# Editing a nanobody against an HMA domain-containing protein

The target was an HMA domain-containing protein: MDGHGNTHRTGARPMSTTVFAVDGMSCGHCEKTVSAGLAVLPGVTAVTADAKAGRVTVTGDVDEAGVRAAVDEAGFVLTGRV

The starting nanobody, numbered sequentially along its chain: QVQLVESGGGLVQPGGSLRLSCAASGFSLADLRGYILGWFRQAPGQGLEAVAAIYTDDGSIYYADSVKGRFTISRDNSKNTLYLQMNSLRAEDTAVYYCAALARRSRGRSVGDDYWGQGTLVTVSS

Modelled complex:
């Protein structure tokens, strides 16, 4: 049984925002798909995807390895941090 | 064929409650393996937030910190429906709420397609 999300955030302040470069997003459903995959990660509070720019903006306290895995699961490629 | 349809959104005052429903057709929620069944929301000009999710492999449940203690995700397999009970609603809960069944990829394989509902608007305003 694996039910433990990361719930250890203690701050009441807005989290930091990180922009990642993501390859393979064409449009249509791509933005919602990648956003949902990242949104369920521990520490993430919001995700905005811009398929035209090849960028994904993540609000929250995130681990790049976790982001890479989630982007891969969504069917895309994390190419770096902006 | 396959469809998720949300309902139950509307206008409610702060402190109020709503129950969202997500009816699946064309497939059985109880038969999904390797999926995340979830509610996501997006306010105007904001990014997508995962609100609550059930992992079908082990039944574990995720809640966003912003909704813990106030929202409850559940499902009723006999009605093929996913629910979100929203209590103690606040203005910041105003958003379009989406139901989704998202296939996880494991060992280089996807176990199926992703499905999204069309969204239902929840407005919390005095």
């Amino acid at each position: 049984m694996d039910g433990h999300g990361n719930t250890h955030r203690t701050g009441a302040r807005p989290m930091s925002t990180t922009v990642f470069a993501v390859d393979g997003m064409s449009c249509g459903h791509c933005e919602k798909t990648v956003s949902a995959g990242l949104a369920v990660l521990p520490g993430v509070t919001a995700v905005t995807a811009d398929a035209k720019a090849g960028r994904v903006t993540v609000t929250g306290d995130v681990d790049e390895a976790g982001v890479r895995a989630a982007v891969d699961e969504a069917g895309f490629v994390l190419t770096g941090r902006v | 064929q396959v469809q998720l349809v949300e309902s139950g959104g509307g206008l409610v005052q702060p402190g109020g409650s709503l129950r969202l429903s997500c009816a699946a057709s064309g497939f059985s929620l109880a038969d999904l393996r390797g999926y995340i069944l979830g509610w996501f929301r997006q306010a105007p000009g904001q990014g997508l937030e995962a609100v609550a999710a059930i992992y079908t492999d082990d039944g574990s449940i995720y809640y966003a910190d912003s909704v813990k203690g106030r929202f409850t995700i559940s499902r009723d397999n006999s009605k093929n429906t996913l629910y979100l009970q929203m209590n103690s609603l606040r203005a910041e809960d105003t958003a379009v709420y989406y139901c989704a069944a998202l296939a996880r990829r494991s060992r280089g394989r996807s176990v199926g397609d992703d499905y999204w509902g069309q969204g239902t608007l929840v407005t919390v305003s005095s």

All structures and outcomes here came from a structural model, so they are plausible predictions that have not been measured.

## S60→G

The edit S60→G, in the binder's CDR2 loop, was predicted to be tolerated. Neither serine nor glycine kept up a contact with the target, so removing the side chain apparently cost nothing. The starting design remained the baseline.

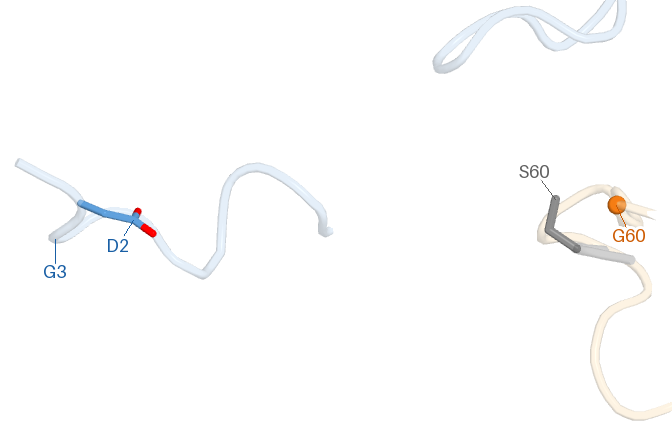
S60→G near target D2 and G3, with the old side chain in gray, the new residue in orange and target residues in blue. These views use one predicted model apiece and draw its polar contacts as dashes; the text goes by what most predictions agree on, which may be fewer bonds.

## S60→T

With S60→T, predicted affinity stayed about level. Threonine formed no lasting target contact either. Elsewhere, binder R105 gained a backbone-to-backbone hydrogen bond with target E73, but this brought no clear benefit, and the edit was not kept.

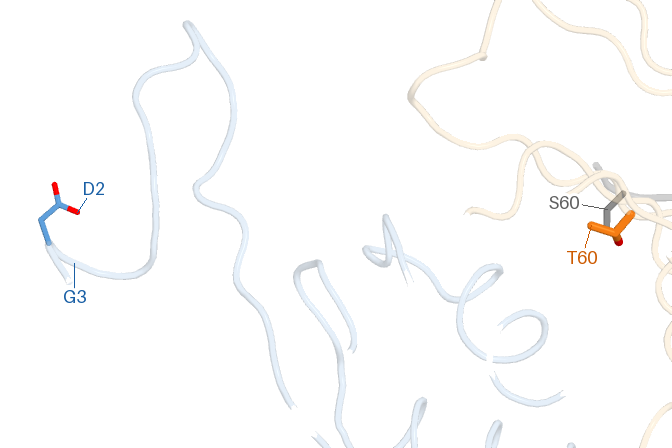
S60→T, shown with target D2 and G3.

## Y62→L

Predicted affinity increased with Y62→L, also in CDR2. The tyrosine had only brushed target A39, V40 and V44, whereas leucine packed against V40, a hydrophobic residue on a target helix. A branched aliphatic side chain probably fitted that valine better than a broad ring did. This mutant became the baseline.

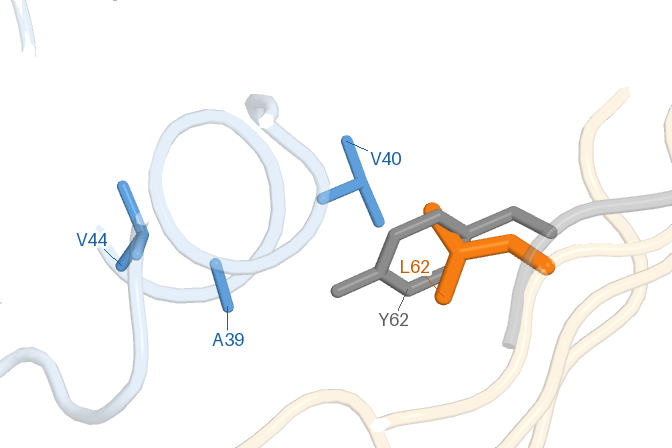
Y62→L beside target A39, V40 and V44.

## I36→V

The CDR1 mutant I36→V came out behind in the prediction. Isoleucine had grazed target V40, and valine, one carbon smaller, no longer held that contact. Even a light touch on this hydrophobic patch may have been useful, so the baseline kept I36.

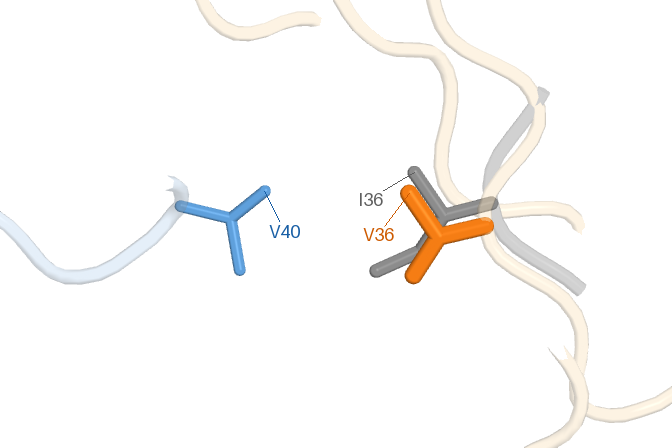
I36→V, shown with target V40.

## I36→W

A much larger residue at the same position, I36→W, was predicted to be severely damaging. Despite its size, tryptophan also lost the light contact with target V40. Taken with the valine result, this suggested that shape mattered here more than the amount of hydrophobic surface.

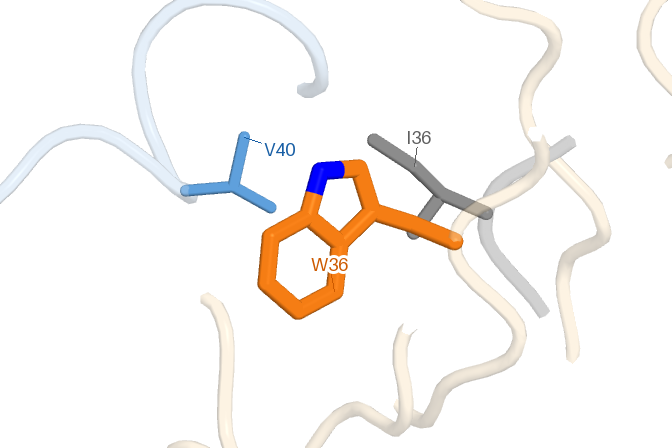
I36→W and target V40.

## D114→E

In CDR3, D114→E left predicted affinity essentially unchanged. Aspartate had only just reached target T33, while the longer glutamate lay against it and formed a hydrogen bond. However, binder R105 lost its packing against target E73, which may have cancelled the gain. The edit was not carried forward.

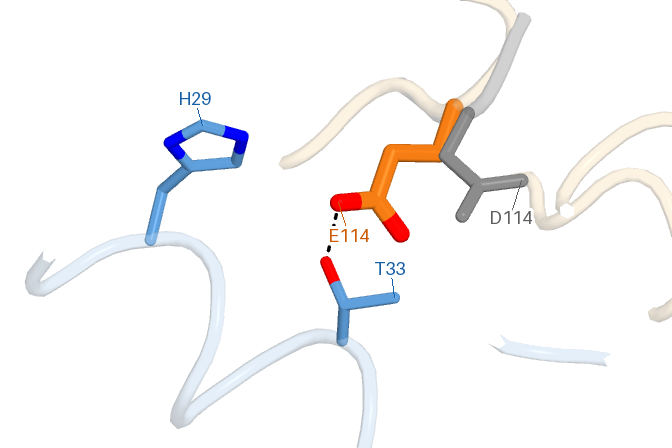
D114→E near target H29 and T33.

## Y55→R

Predicted affinity decreased sharply with the CDR2 edit Y55→R. The tyrosine had skimmed target V40, but arginine found no stable partner on the target, and the binder shifted position. Binder I36 now packed against V40, while binder A50 no longer did. A flexible, charged side chain was probably a poor substitute for the ring bordering this nonpolar patch.

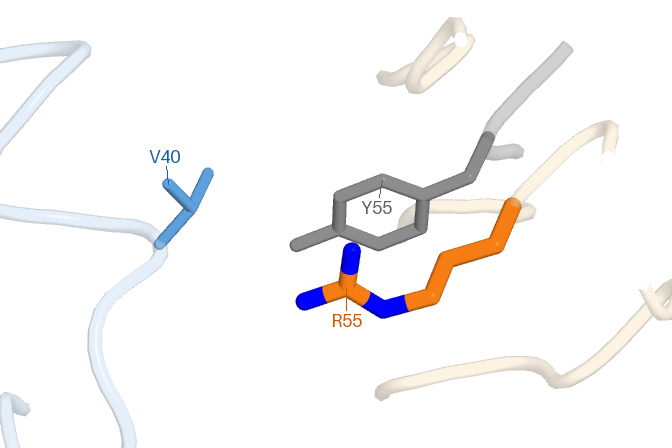
Y55→R, shown with target V40.

## Y55→E

The opposite charge, Y55→E, was predicted to be damaging too, though less so. Glutamate likewise gave up the slight contact with target V40. Since both charges fell behind, the loss of tyrosine seemed a likelier common cause than the sign of the charge. Y55 stayed in the baseline.

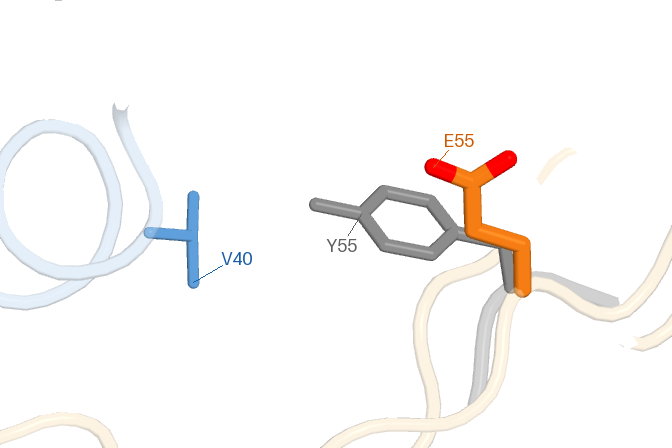
Y55→E and target V40.

## I36→R

Back in CDR1, I36→R came out far behind in the prediction. Arginine grazed target V40 much as isoleucine had, so the contacts alone did not explain the drop. One possibility was that a long, charged side chain could not fill the space the way isoleucine did.

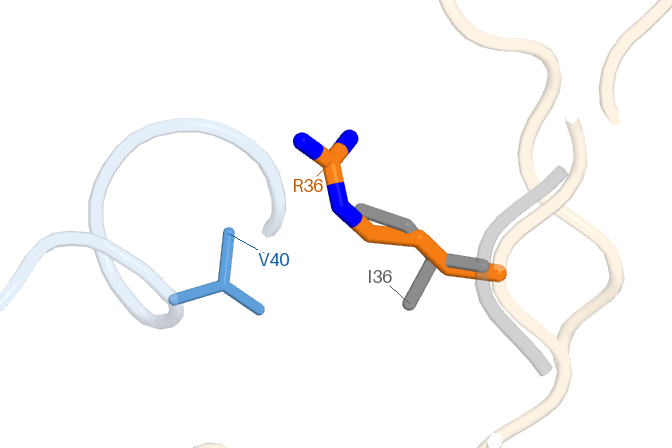
I36→R beside target V40.

## L62→W

The edit L62→W was predicted to be highly damaging. Leucine had rested against target V40, but with tryptophan the model could not place the binder reliably, leaving no new contacts to interpret. The bulky double ring may have been unable to fit where leucine had.

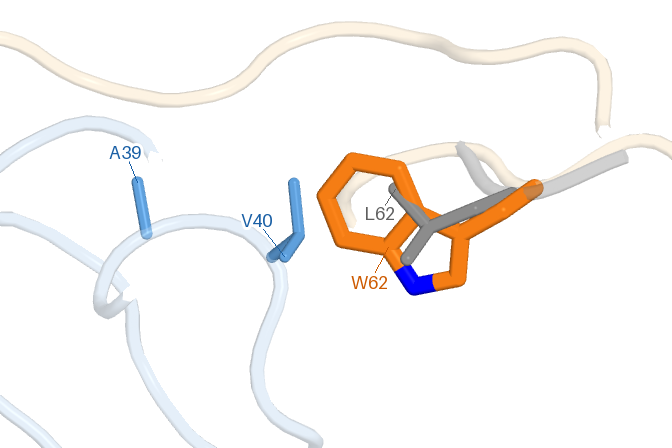
L62→W near target A39 and V40, with the mutant laid onto the earlier design's pose.

## R105→K

The conservative CDR3 edit R105→K was predicted to be advantageous. Arginine had lain against target E73 and A74. Lysine packed against A74 and G75 instead, and its backbone formed a hydrogen bond with the backbone of E73. In the binder's framework, W116 also gained packing against target H29 and a hydrogen bond to target T33.

Lysine kept the positive charge near an acidic stretch of the target, and its smaller tip may have let the binder settle more closely. K105 joined L62 in the baseline.

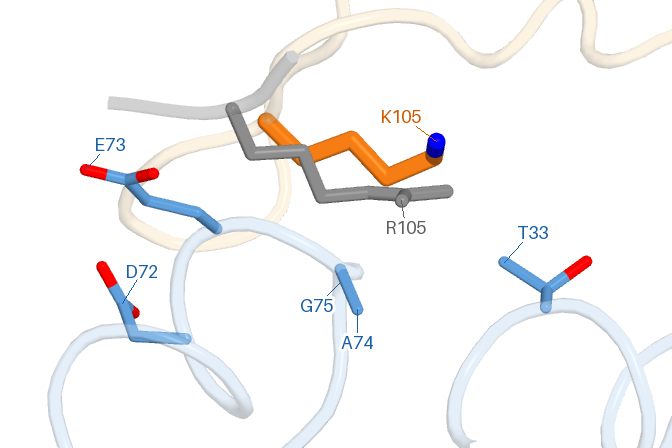
R105→K with target T33, D72, E73, A74 and G75, the old binder laid onto the new pose.

## L62→Y

Restoring the original residue with L62→Y caused a large decrease in predicted affinity. Like leucine, tyrosine now packed against target V40, and it added a hydrogen bond to the backbone of target A39. Binder D114 also gained one to target T33. However, binder W116 lost its packing against target H29 and its own bond to T33. The ring may have been accommodated at the expense of the fit elsewhere, a cost the new hydrogen bonds did not cover.

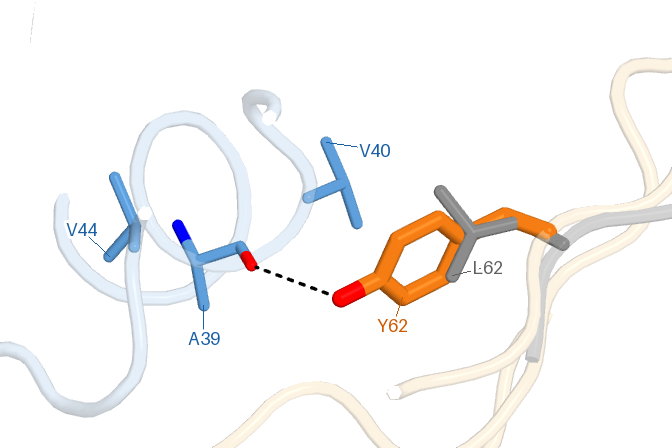
L62→Y beside target A39, V40 and V44.

## S106→Y

The CDR3 mutant S106→Y fell behind the baseline in the prediction. Serine had made glancing contact with target D72, which tyrosine did not maintain. Binder K105 came away from target G75, and binder W116 lost its H29 packing and T33 hydrogen bond on the target. The larger side chain probably disturbed how the loop sat.

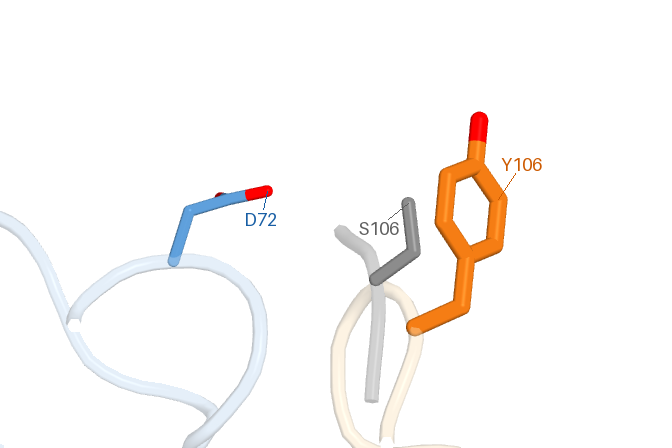
S106→Y, shown with target D72.

## I36→Y

Predicted affinity decreased steeply with I36→Y. Tyrosine lost isoleucine's faint contact with target V40, and binder W116 again gave up its packing against target H29 and its bond to T33. Smaller, aromatic and charged replacements had now all done worse, pointing to a specific need for isoleucine's shape, perhaps partly to support the binder's own structure.

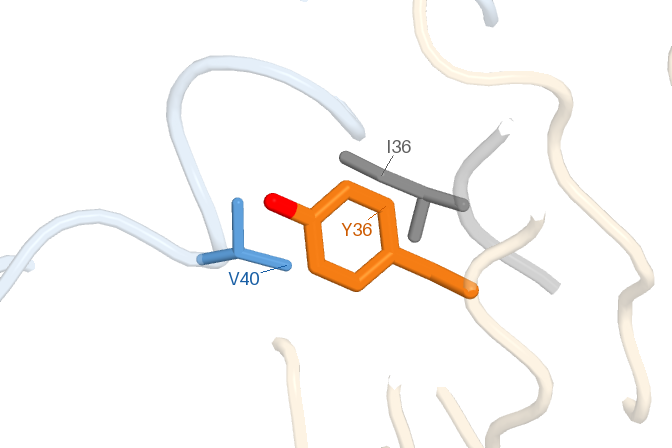
I36→Y and target V40.

## Y55→H

The edit Y55→H was predicted to be strongly damaging. Histidine did not retain tyrosine's light touch on target V40, and the binder moved. Binder K105 lost its backbone bond with target E73 and its packing against G75, while binder W116 parted from target H29. A smaller, more polar ring apparently could not stand in for tyrosine.

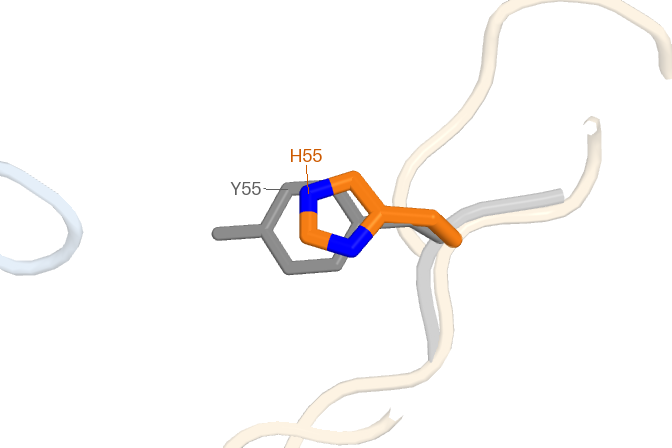
Y55→H, with the old binder laid onto the new pose and no target residue close enough to draw.

## L62→V

Shortening the leucine with L62→V put the mutant far behind in the prediction. Valine failed to sustain the contact with target V40, and binder W116 lost its packing against target H29 and its hydrogen bond to T33. Valine was probably too short and the aromatic residues too bulky, leaving leucine as the best fit among those tried.

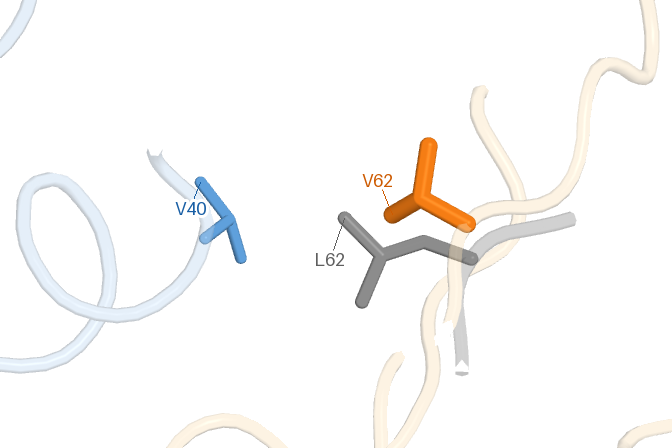
L62→V, shown with target V40.

## S106→N

Predicted affinity decreased with S106→N. Asparagine dropped serine's slight contact with target D72. Next door, binder K105 lost its backbone bond with target E73 and its packing against G75, and binder W116 came off target H29. As with tyrosine, the result suggested that this part of CDR3 worked best with a small residue.

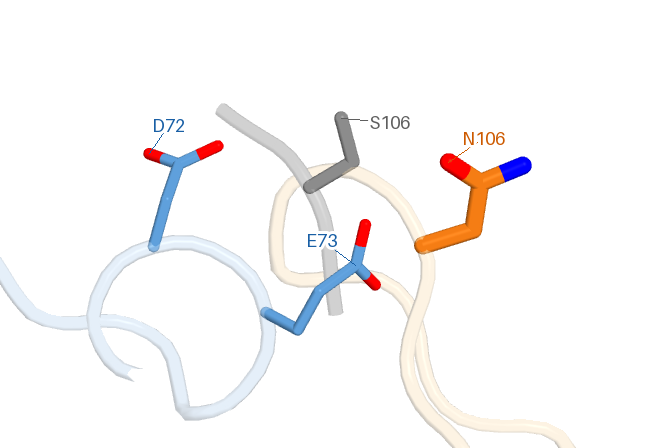
S106→N near target D72 and E73.

## D114→S

The mutant D114→S came out ahead in the prediction. Serine only brushed target T33, just as aspartate had, and the contact changes lay elsewhere in CDR3. Binder L102 gained packing against target A36. Binder K105 gave up its packing against target A74 and G75 and its backbone-to-backbone bond with E73, and instead lay against target D72 and formed a salt bridge with it.

Glutamate, tried on an earlier baseline, had kept the negative charge here and made little difference. Removing that charge, or shrinking the side chain, may have freed the loop to take up a better arrangement. S114 was carried into the baseline.

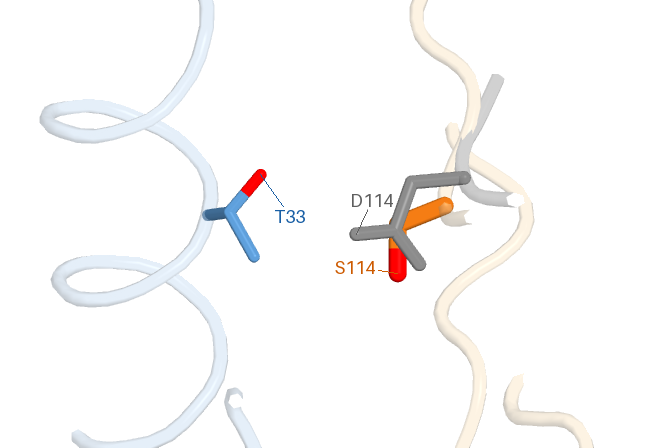
D114→S beside target T33.

## K105→D

Reversing a charge with K105→D was predicted to be very damaging. Lysine had packed against target D72 and E73, with a salt bridge to the former and a backbone hydrogen bond to the latter. Aspartate retained only a marginal contact with E73. Its short, negative side chain was probably repelled by the acidic pair, and the baseline kept K105.

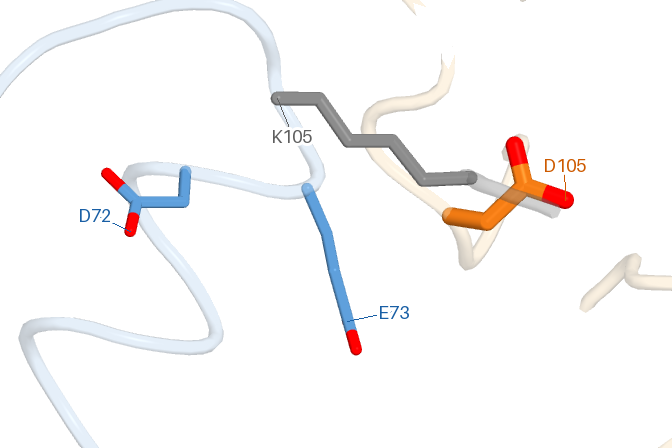
K105→D with target D72 and E73.

## Y62→L + R105→K + D114→S

The best design overall combined Y62→L + R105→K + D114→S. It came out far ahead of the starting nanobody in the prediction, and its interface was modelled with confidence.

Its sequence was: QVQLVESGGGLVQPGGSLRLSCAASGFSLADLRGYILGWFRQAPGQGLEAVAAIYTDDGSILYADSVKGRFTISRDNSKNTLYLQMNSLRAEDTAVYYCAALARKSRGRSVGDSYWGQGTLVTVSS

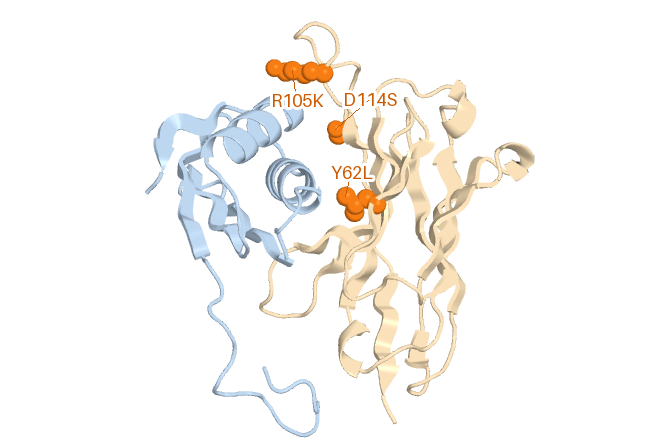
The whole final complex, with the target in pale blue, the binder in pale orange and the side chains that differ from the start as orange spheres.

## What this target wants from a binder

The predictions favored well-fitted nonpolar side chains over the target helix bearing A36, A39 and V40. Binder framework residues F40, L48 and A50 covered this surface, along with L62 and L102 from the loops, and L48 also made a backbone hydrogen bond with target strand residue V47. Further along the helix, binder Y98 met target K32, while binder W116 lay across target H29, K32, T33 and A36. Of these binder positions only 62 was edited, and it preferred leucine to valine or an aromatic ring.

At the target's acidic D72 and E73, the predictions favored positive charge, supplied by binder K105 and R104 respectively. Lysine did better than arginine at 105, and aspartate did far worse than lysine. Small serines were the preferred residues at binder positions 106 and 114, possibly because they let CDR3 settle against the target.

The predictions argued against replacing binder I36 or Y55, where every alternative tried was damaging even though both residues made only light target contact. Binder position 60 was indifferent to the small residues tried. Extra hydrogen bonds were no guarantee of higher predicted affinity: the favored design kept leucine against target V40, positive side chains beside the acidic pair and binder W116 seated along the helix, all at once.